# Substitutions in a minibinder against a YchJ-like protein

The target was the YchJ-like middle NTF2-like domain-containing protein from Crenothrix polyspora.

Target sequence: MTACYCGSGQAFAECCEPYHLSQKQAGTAEVLMRSRYSAFVLENEMYLLTTWDEAKRPLSLDFAKDGVTWQRLEIIRCNKGREVHSQGTVEFKAYYQQDSQHFVLHEISRFSKKQGVWRYIDGAVKVSSVSVAKS

Starting binder sequence: SMEEVREAMREWIGYRDMSAEELRRLYERLERIMREHGGELSWLRRLEIRYFLSALARMIEEHARREAQQ

Computed backbone of the complex, before any changes:
């Protein structure tokens, strides 16, 4: 059993995989965010594009060009985004390595639910380098 | 070229310690990369550069404000 990439502590098969396989639909913005993070780790472009707001959706993600390794997800807070809401935000930090350097993507992501379906819209983004501890 | 992009990203790490002139040079370099090579970059790389351009613009403005207060 592979631990879920989103860091929930559950197995991937019991956490994010059902959403990738269209066996479940995300009921909250946070669940959608976690499933999308796992999709970034797995380079599941179709899941990412289909869960993106149609007006903001990029044409492609081009994963193979950059050699990014996602390392960890930290959910900081959620505002609205529960089953009863039609909008919400998720603030998170996603740690990654790229070109032998370590970065943190800190984002407050916006989500909306239309016709019962949550989608990612966009976010306020900050990118910072992380100093790697010496041996 | 991708090496040019990697060099600019390495410079980014030290941007908080740069002079106003160094910040402007890096800003112009990143802007040129996006203009000339943006279609060759991944979505994440484009997002990074857009953030960096915004951060550099704020730092350049901050330097100008400090100079005006002397």
């Amino acid at each position: 059993m592979t631990a879920c990439y989103c860091g929930s502590g559950q197995a991937f098969a019991e956490c994010c995989e059902p959403y990738h396989l269209s066996q479940k639909q995300a009921g909250t913005a946070e669940v959608l965010m976690r499933s999308r993070y796992s999709a970034f780790v797995l380079e599941n472009e179709m899941y990412l594009l289909t869960t993106w707001d149609e007006a903001k959706r990029p044409l492609s993600l081009d994963f193979a060009k950059d050699g990014v390794t996602w390392q960890r997800l930290e959910i900081i807070r959620c505002n609205k985004g529960r089953e009863v809401h039609s909008q919400g935000t998720v603030e998170f930090k996603a740690y990654y390595q790229q070109d032998s350097q370590h970065f943190v993507l800190h984002e407050i992501s916006r989500f909306s639910k239309k016709q019962g379906v949550w989608r990612y819209i966009d976010g306020a983004v900050k990118v910072s380098s992380v100093s790697v501890a010496k041996s | 070229s991708m090496e040019e992009v990697r060099e600019a990203m390495r410079e980014w790490i030290g941007y908080r310690d740069m002079s106003a002139e160094e910040l402007r040079r890096l800003y112009e370099r990143l802007e040129r990369i996006m203009r000339e090579h943006g279609g060759e970059l991944s979505w994440l790389r484009r997002l990074e550069i857009r953030y960096f351009l915004s951060a550099l613009a704020r730092m350049i403005e901050e330097h100008a404000r400090r100079e005006a207060q002397q």

All structures and binding effects described here were predicted by computation, not measured in a laboratory.

## Variant 1: L44I

The substitution L44I, in binder helix 3, was predicted to impair binding severely, so the starting design remained the incumbent, the best design so far. Leu44 had rested against the target's Val68, Trp70 and Tyr96, whereas the isoleucine variant could not be placed reliably on the target. The two side chains are equal in size, but isoleucine branches next to the backbone. That shape may have fitted this hydrophobic patch poorly.

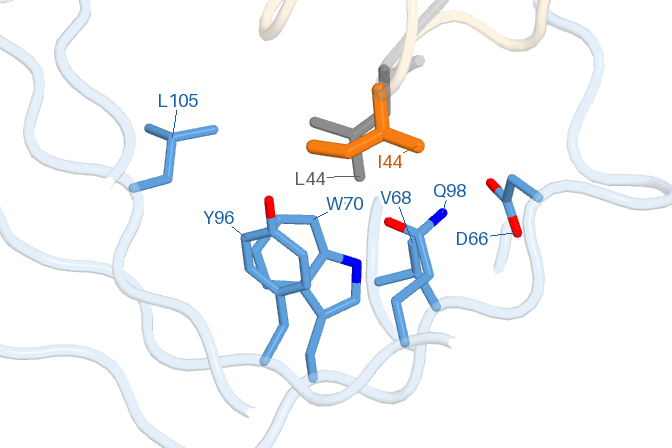
L44I, with the old side chain in gray, the new one in orange and target residues, including Val68, Trp70 and Tyr96, in blue. Dashes in these pictures mark polar contacts in a single prediction; a bond that most other predictions lack is treated as absent in the text.

## Variant 2: S42D

S42D was predicted to diminish binding greatly and was discarded. Ser42, in the loop before binder helix 3, had formed a hydrogen bond with the target's Asp66. With aspartate there, no dependable bound arrangement emerged. A likely reason was that a hydroxyl able to donate a hydrogen bond had become a negative charge, close to the target's negatively charged Asp62 and Asp66.

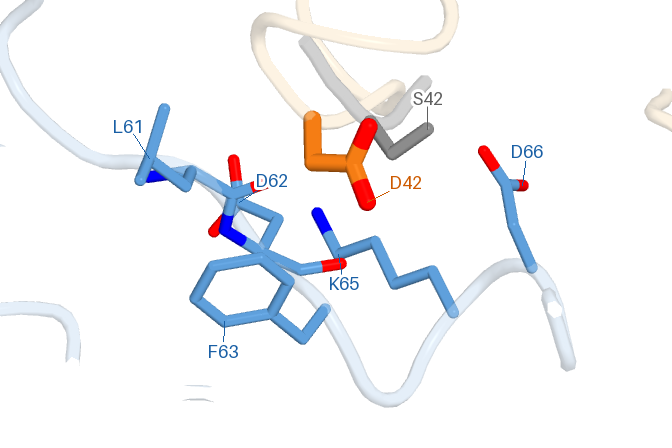
S42D, overlaid on the earlier design's pose, near target residues Asp62, Lys65 and Asp66.

## Variant 3: G39S

Predicted binding was essentially unchanged by G39S, and the incumbent stayed. Neither glycine nor serine at this binder loop position made lasting contact with the target. Elsewhere, the binder's Arg45 came to lie against the target's Gln98, with no evident benefit.

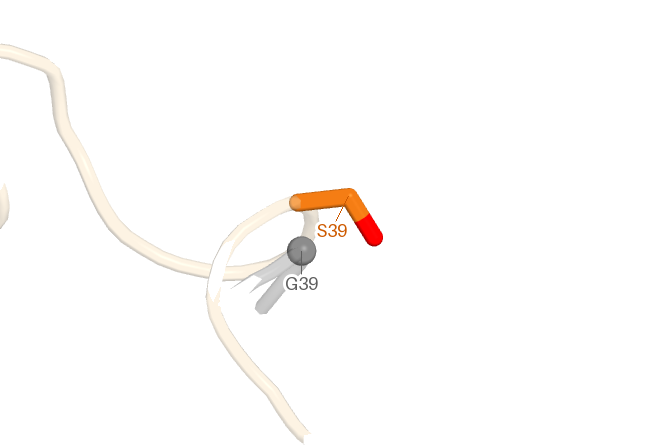
G39S, with no target residue near enough to be drawn.

## Variant 4: R16Y+E48D+Y51F

Together, R16Y+E48D+Y51F were predicted to impair binding sharply, and none was kept. Arg16, in binder helix 1, had had no stable partner on the target. In helix 3, Glu48 had hydrogen-bonded to the target's Tyr96 and touched both it and Val127, while the binder's Tyr51 had lain along target strand residues Val125, Lys126 and Val127.

The variant's position on the target was uncertain. Shortening the acidic side chain could have broken its hydrogen bond, and losing the tyrosine hydroxyl could also have mattered, but this variant could not separate the three effects.

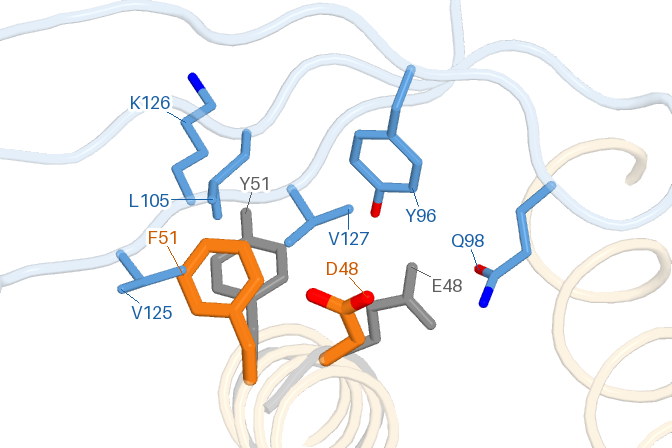
Y51F and E48D, overlaid on the earlier design's pose, with target residues Tyr96, Val125, Lys126 and Val127.

## Variant 5: I13V

I13V was predicted to improve binding, and this variant became the incumbent. In binder helix 1, Ile13 had touched the target's Gln101 and Ser129. Valine, smaller by one carbon, retained only the Ser129 contact, and the binder's Arg45 settled against the target's Gln98.

The smaller side chain may have let the helix sit more comfortably, although the contacts did not clearly explain the gain. The same Arg45 contact had appeared with G39S to no advantage.

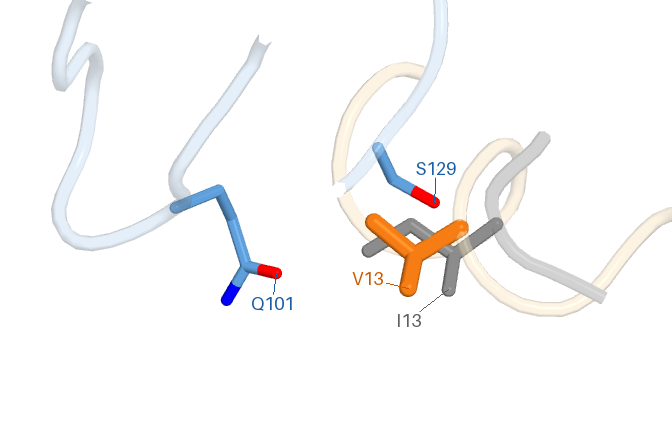
I13V beside target residues Gln101 and Ser129.

## Variant 6: M9Q+H37Y+L44F

Added to I13V, the combination M9Q+H37Y+L44F was predicted to boost binding, and all three were carried forward. In binder helix 1, Met9 had only grazed the target's Gln98, whereas the amide of Gln9 formed a hydrogen bond with it. Loop position 37 made no sustained target contact as either histidine or tyrosine. Phe44 met the same target residues as leucine had, Val68, Trp70 and Tyr96, and its flat ring plausibly suited that largely aromatic patch.

Other binder residues shifted too. Val13 gained contact with the target's Phe103, and Ser42 came against the target's Lys65 while losing its hydrogen bond to Asp66. Arg45 exchanged a hydrogen bond with the target's Gln98 for one with the backbone of Lys65, and Arg46 lost a salt bridge to the target's Asp62. No single substitution could be credited with the net gain.

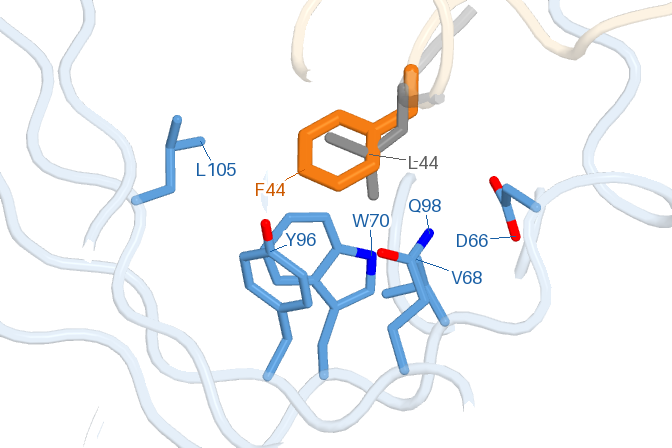
L44F among target residues including Val68, Trp70 and Tyr96.

## Variant 7: R16E+F52Y+S54E

R16E+F52Y+S54E left predicted binding about where it was, so the set was not adopted. Binder positions 16, in helix 1, and 54, in helix 3, did not engage the target consistently before or after becoming glutamate. Tyr52 leaned on the target's Val127 as Phe52 had. This suggested that the shared ring supplied the contact and the added hydroxyl contributed little.

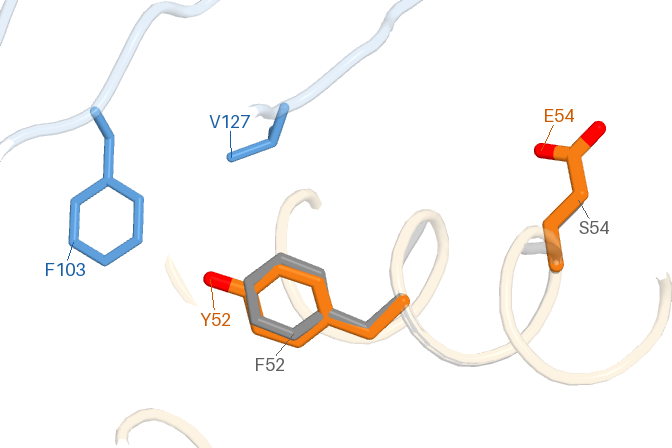
F52Y and S54E with target residues Phe103 and Val127.

## Variant 8: E48D

On its own, E48D was predicted to diminish binding drastically and was rejected. In the incumbent, Glu48 lay against the target's Tyr96 and hydrogen-bonded to both Tyr96 and Gln98. The aspartate variant yielded no trustworthy complex. Aspartate keeps the charge but is one methylene shorter and less favorable in a helix, so reach or helix stability probably mattered. This substitution might also have been enough to explain variant 4, though that had a different background.

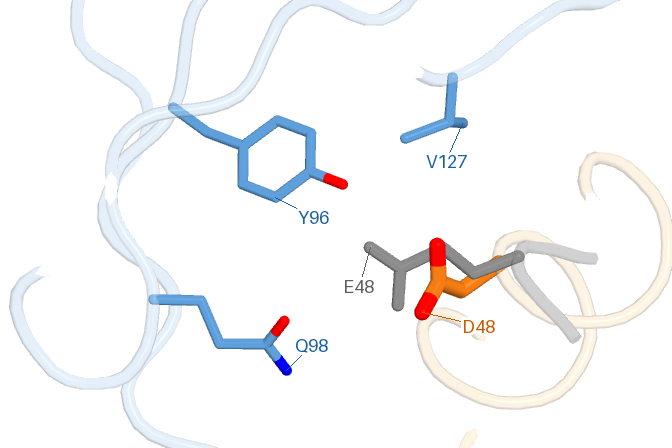
E48D next to target residues Tyr96, Gln98 and Val127.

## Variant 9: L47H

The incumbent also held against L47H, which was predicted to impair binding heavily. Leu47, in binder helix 3, had made hydrophobic contact with the target's Val125. With histidine, the binder's placement became unreliable. A polar, rigid imidazole was probably a poor partner for that nonpolar surface.

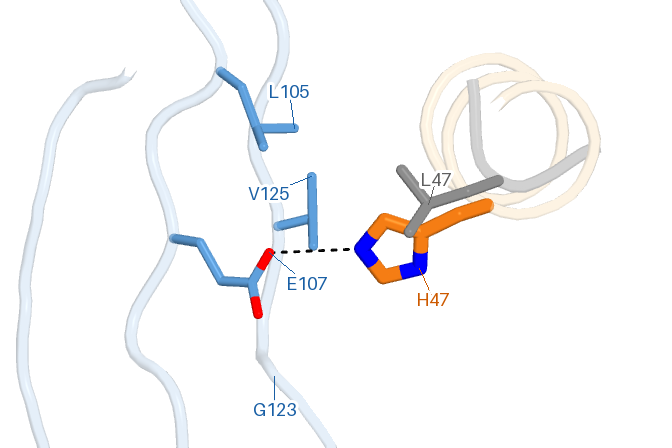
L47H with target residues Leu105, Glu107, Gly123 and Val125.

## Variant 10: W43Y

W43Y was predicted to diminish binding by a wide margin, and tryptophan was retained. At the start of binder helix 3, Trp43 had nestled among the target's Phe40, Trp52, Pro58 and Leu61, with a hydrogen bond joining its backbone to that of Leu61. No convincing bound structure was obtained with tyrosine. Its smaller ring presumably could not fill this hydrophobic pocket as the indole had.

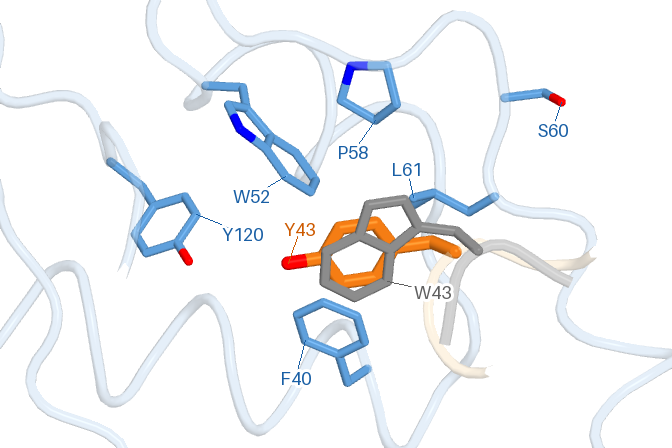
W43Y amid target residues including Phe40, Trp52, Pro58 and Leu61.

## Variant 11: R6K+R10N+F52L

The set R6K+R10N+F52L was predicted to impair binding and was dropped. In binder helix 1, Lys6 preserved arginine's contact with the target's Asp99. Asn10 formed a hydrogen bond to the target's Gln101, which Arg10 had only brushed. In helix 3, however, Leu52 lost the contact that Phe52 had made with the target's Val127. That loss may have outweighed the new hydrogen bond, but none of these substitutions was tried alone.

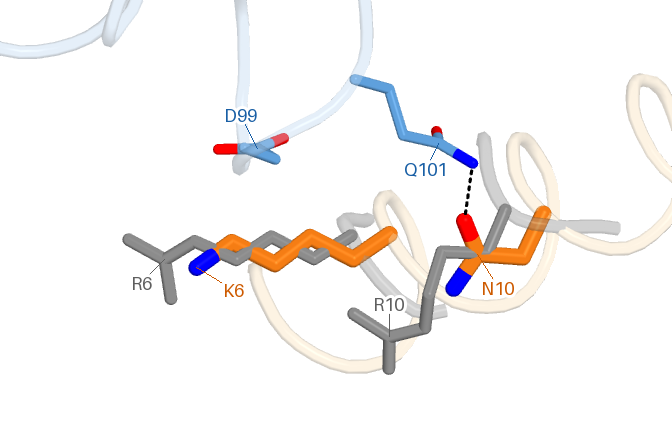
R6K and R10N near target residues Asp99 and Gln101.

## Variant 12: S19D

The substitution S19D was predicted to boost binding, giving a new incumbent. Position 19 lay in the loop after binder helix 1, and neither residue there maintained contact with the target, so the contacts did not explain the result. Aspartate often stabilizes the start of a helix, and an effect on the binder's own fold was one possibility.

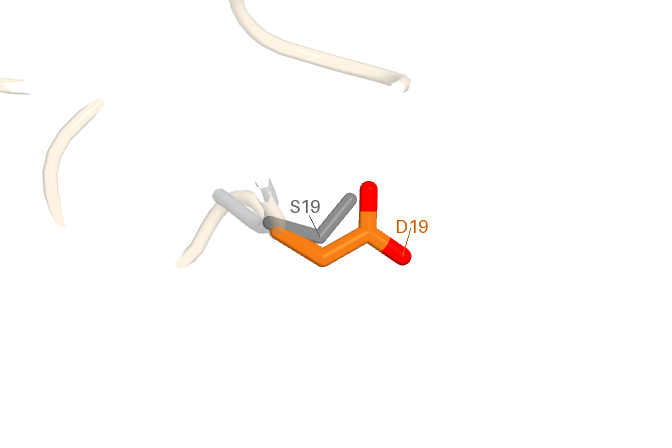
S19D, with no target residue close enough to appear.

## Variant 13: W43Y

In the incumbent now carrying Asp19, W43Y was predicted to impair binding severely and was again rejected. This time the bound structure could be interpreted. Tyr43 kept the contacts with the target's Trp52, Pro58 and Leu61, including the backbone hydrogen bond, but no longer reached Phe40. The binder's Arg45 also moved a hydrogen bond from the backbone of the target's Lys65 to Gln98. The missing Phe40 contact supported the inference that tyrosine underfilled the pocket.

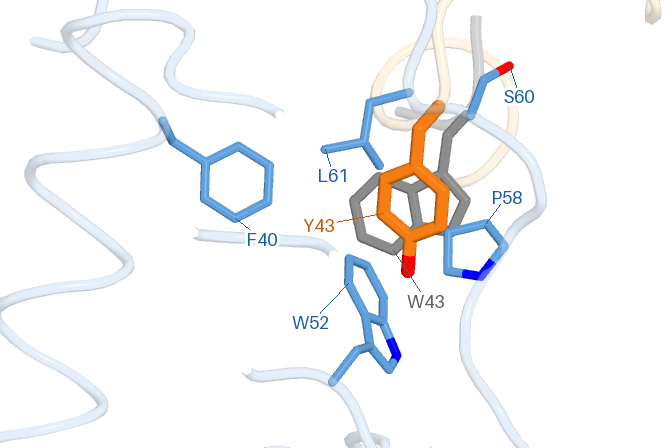
W43Y with target residues Phe40, Trp52, Pro58, Ser60 and Leu61.

## Variant 14: E48D

Applied to the same incumbent, E48D was once more predicted to diminish binding greatly, so glutamate stayed. Glu48 had hydrogen-bonded to the target's Tyr96 and Gln98, while the aspartate variant had no well-defined position on the target. The repeated result suggested that a negative charge alone was insufficient here.

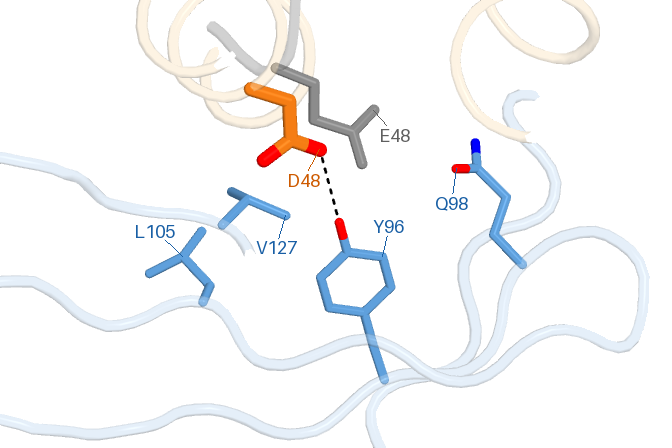
E48D beside target residues Tyr96, Gln98, Leu105 and Val127.

## Variant 15: F44W

F44W was predicted to impair binding markedly and was not kept. Phe44 had fitted against the target's Val68, Trp70 and Tyr96, but the complex with tryptophan was too uncertain for its contacts to be read. The indole was probably too bulky. Since leucine and phenylalanine were accommodated and isoleucine was not, this patch appeared to select for shape as well as size.

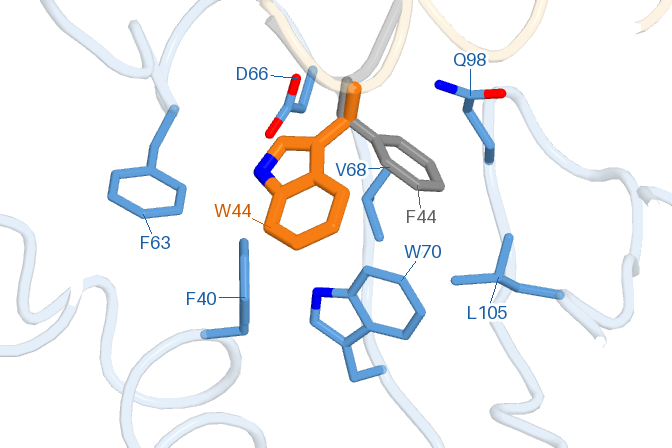
F44W, overlaid on the earlier design's pose, among target residues including Phe63, Val68 and Trp70.

## Variant 16: Q9L

Q9L was predicted to diminish binding, leaving the incumbent in place. The binder's Gln9 had hydrogen-bonded to the target's Gln98 and touched Phe103. Leucine, whose side chain cannot form hydrogen bonds, held neither contact. The binder's Arg45 also lost its hydrogen bond to the backbone of the target's Lys65 and its packing against Asp66. The result pointed to a useful role for the amide, although it did not establish how much M9Q had contributed in variant 6.

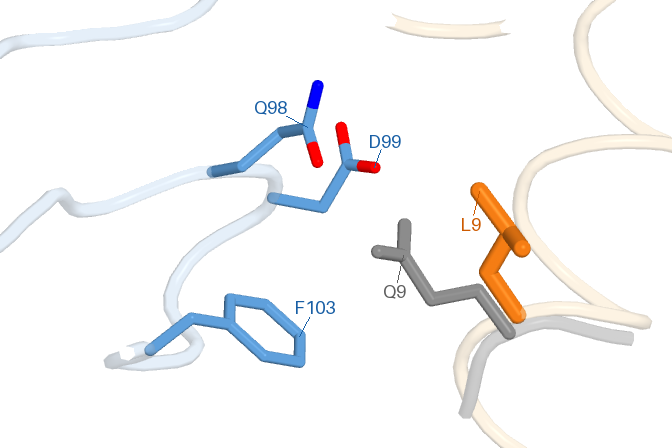
Q9L near target residues Gln98, Asp99 and Phe103.

## The final design

The best design was variant 12, which carried M9Q+I13V+S19D+H37Y+L44F. Together, these substitutions were predicted to improve binding greatly over the start, and the interface was modelled with confidence.

Final binder sequence: SMEEVREAQREWVGYRDMDAEELRRLYERLERIMREYGGELSWFRRLEIRYFLSALARMIEEHARREAQQ

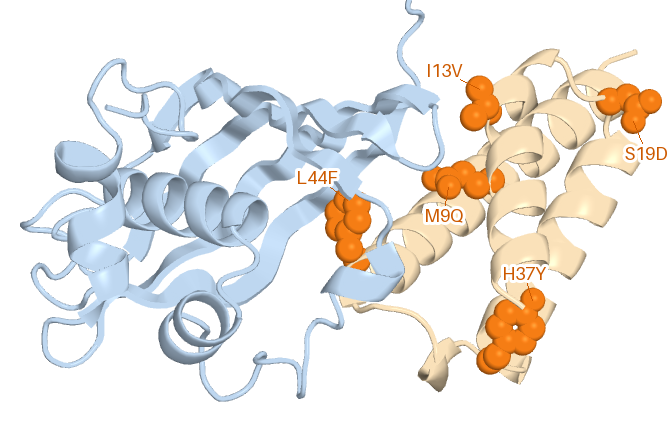
The whole final complex, with the target in pale blue, the binder in pale orange and side chains that differ from the start as orange spheres.

## What this target wanted from a binder

The predictions favored an interface carried by binder helix 3. Position 43 called for tryptophan in the pocket formed by the target's Phe40, Trp52, Pro58 and Leu61. Position 44 accepted leucine or, in the best design, phenylalanine against the target's Val68, Trp70 and Tyr96. Position 47 suited nonpolar leucine on the target's Val125, and position 48 suited glutamate, long enough to reach the target's Tyr96 and Gln98. Aromatic rings at binder positions 51 and 52 covered the target strand from Val125 to Val127, although neither position was changed alone.

Around this core, the predictions favored a hydrogen-bonding glutamine at binder position 9, compact valine at 13, neutral serine at 42 and, away from the interface, aspartate at 19. The binder's Arg45 formed a salt bridge with the target's Asp99 but was never varied.

The choices predicted to impair binding were leucine at binder position 9, aspartate at 42 or 48, tyrosine at 43, isoleucine or tryptophan at 44, and histidine at 47. Several of these looked conservative, yet at the core of this interface the predictions favored a particular length and shape of side chain, even within one chemical class.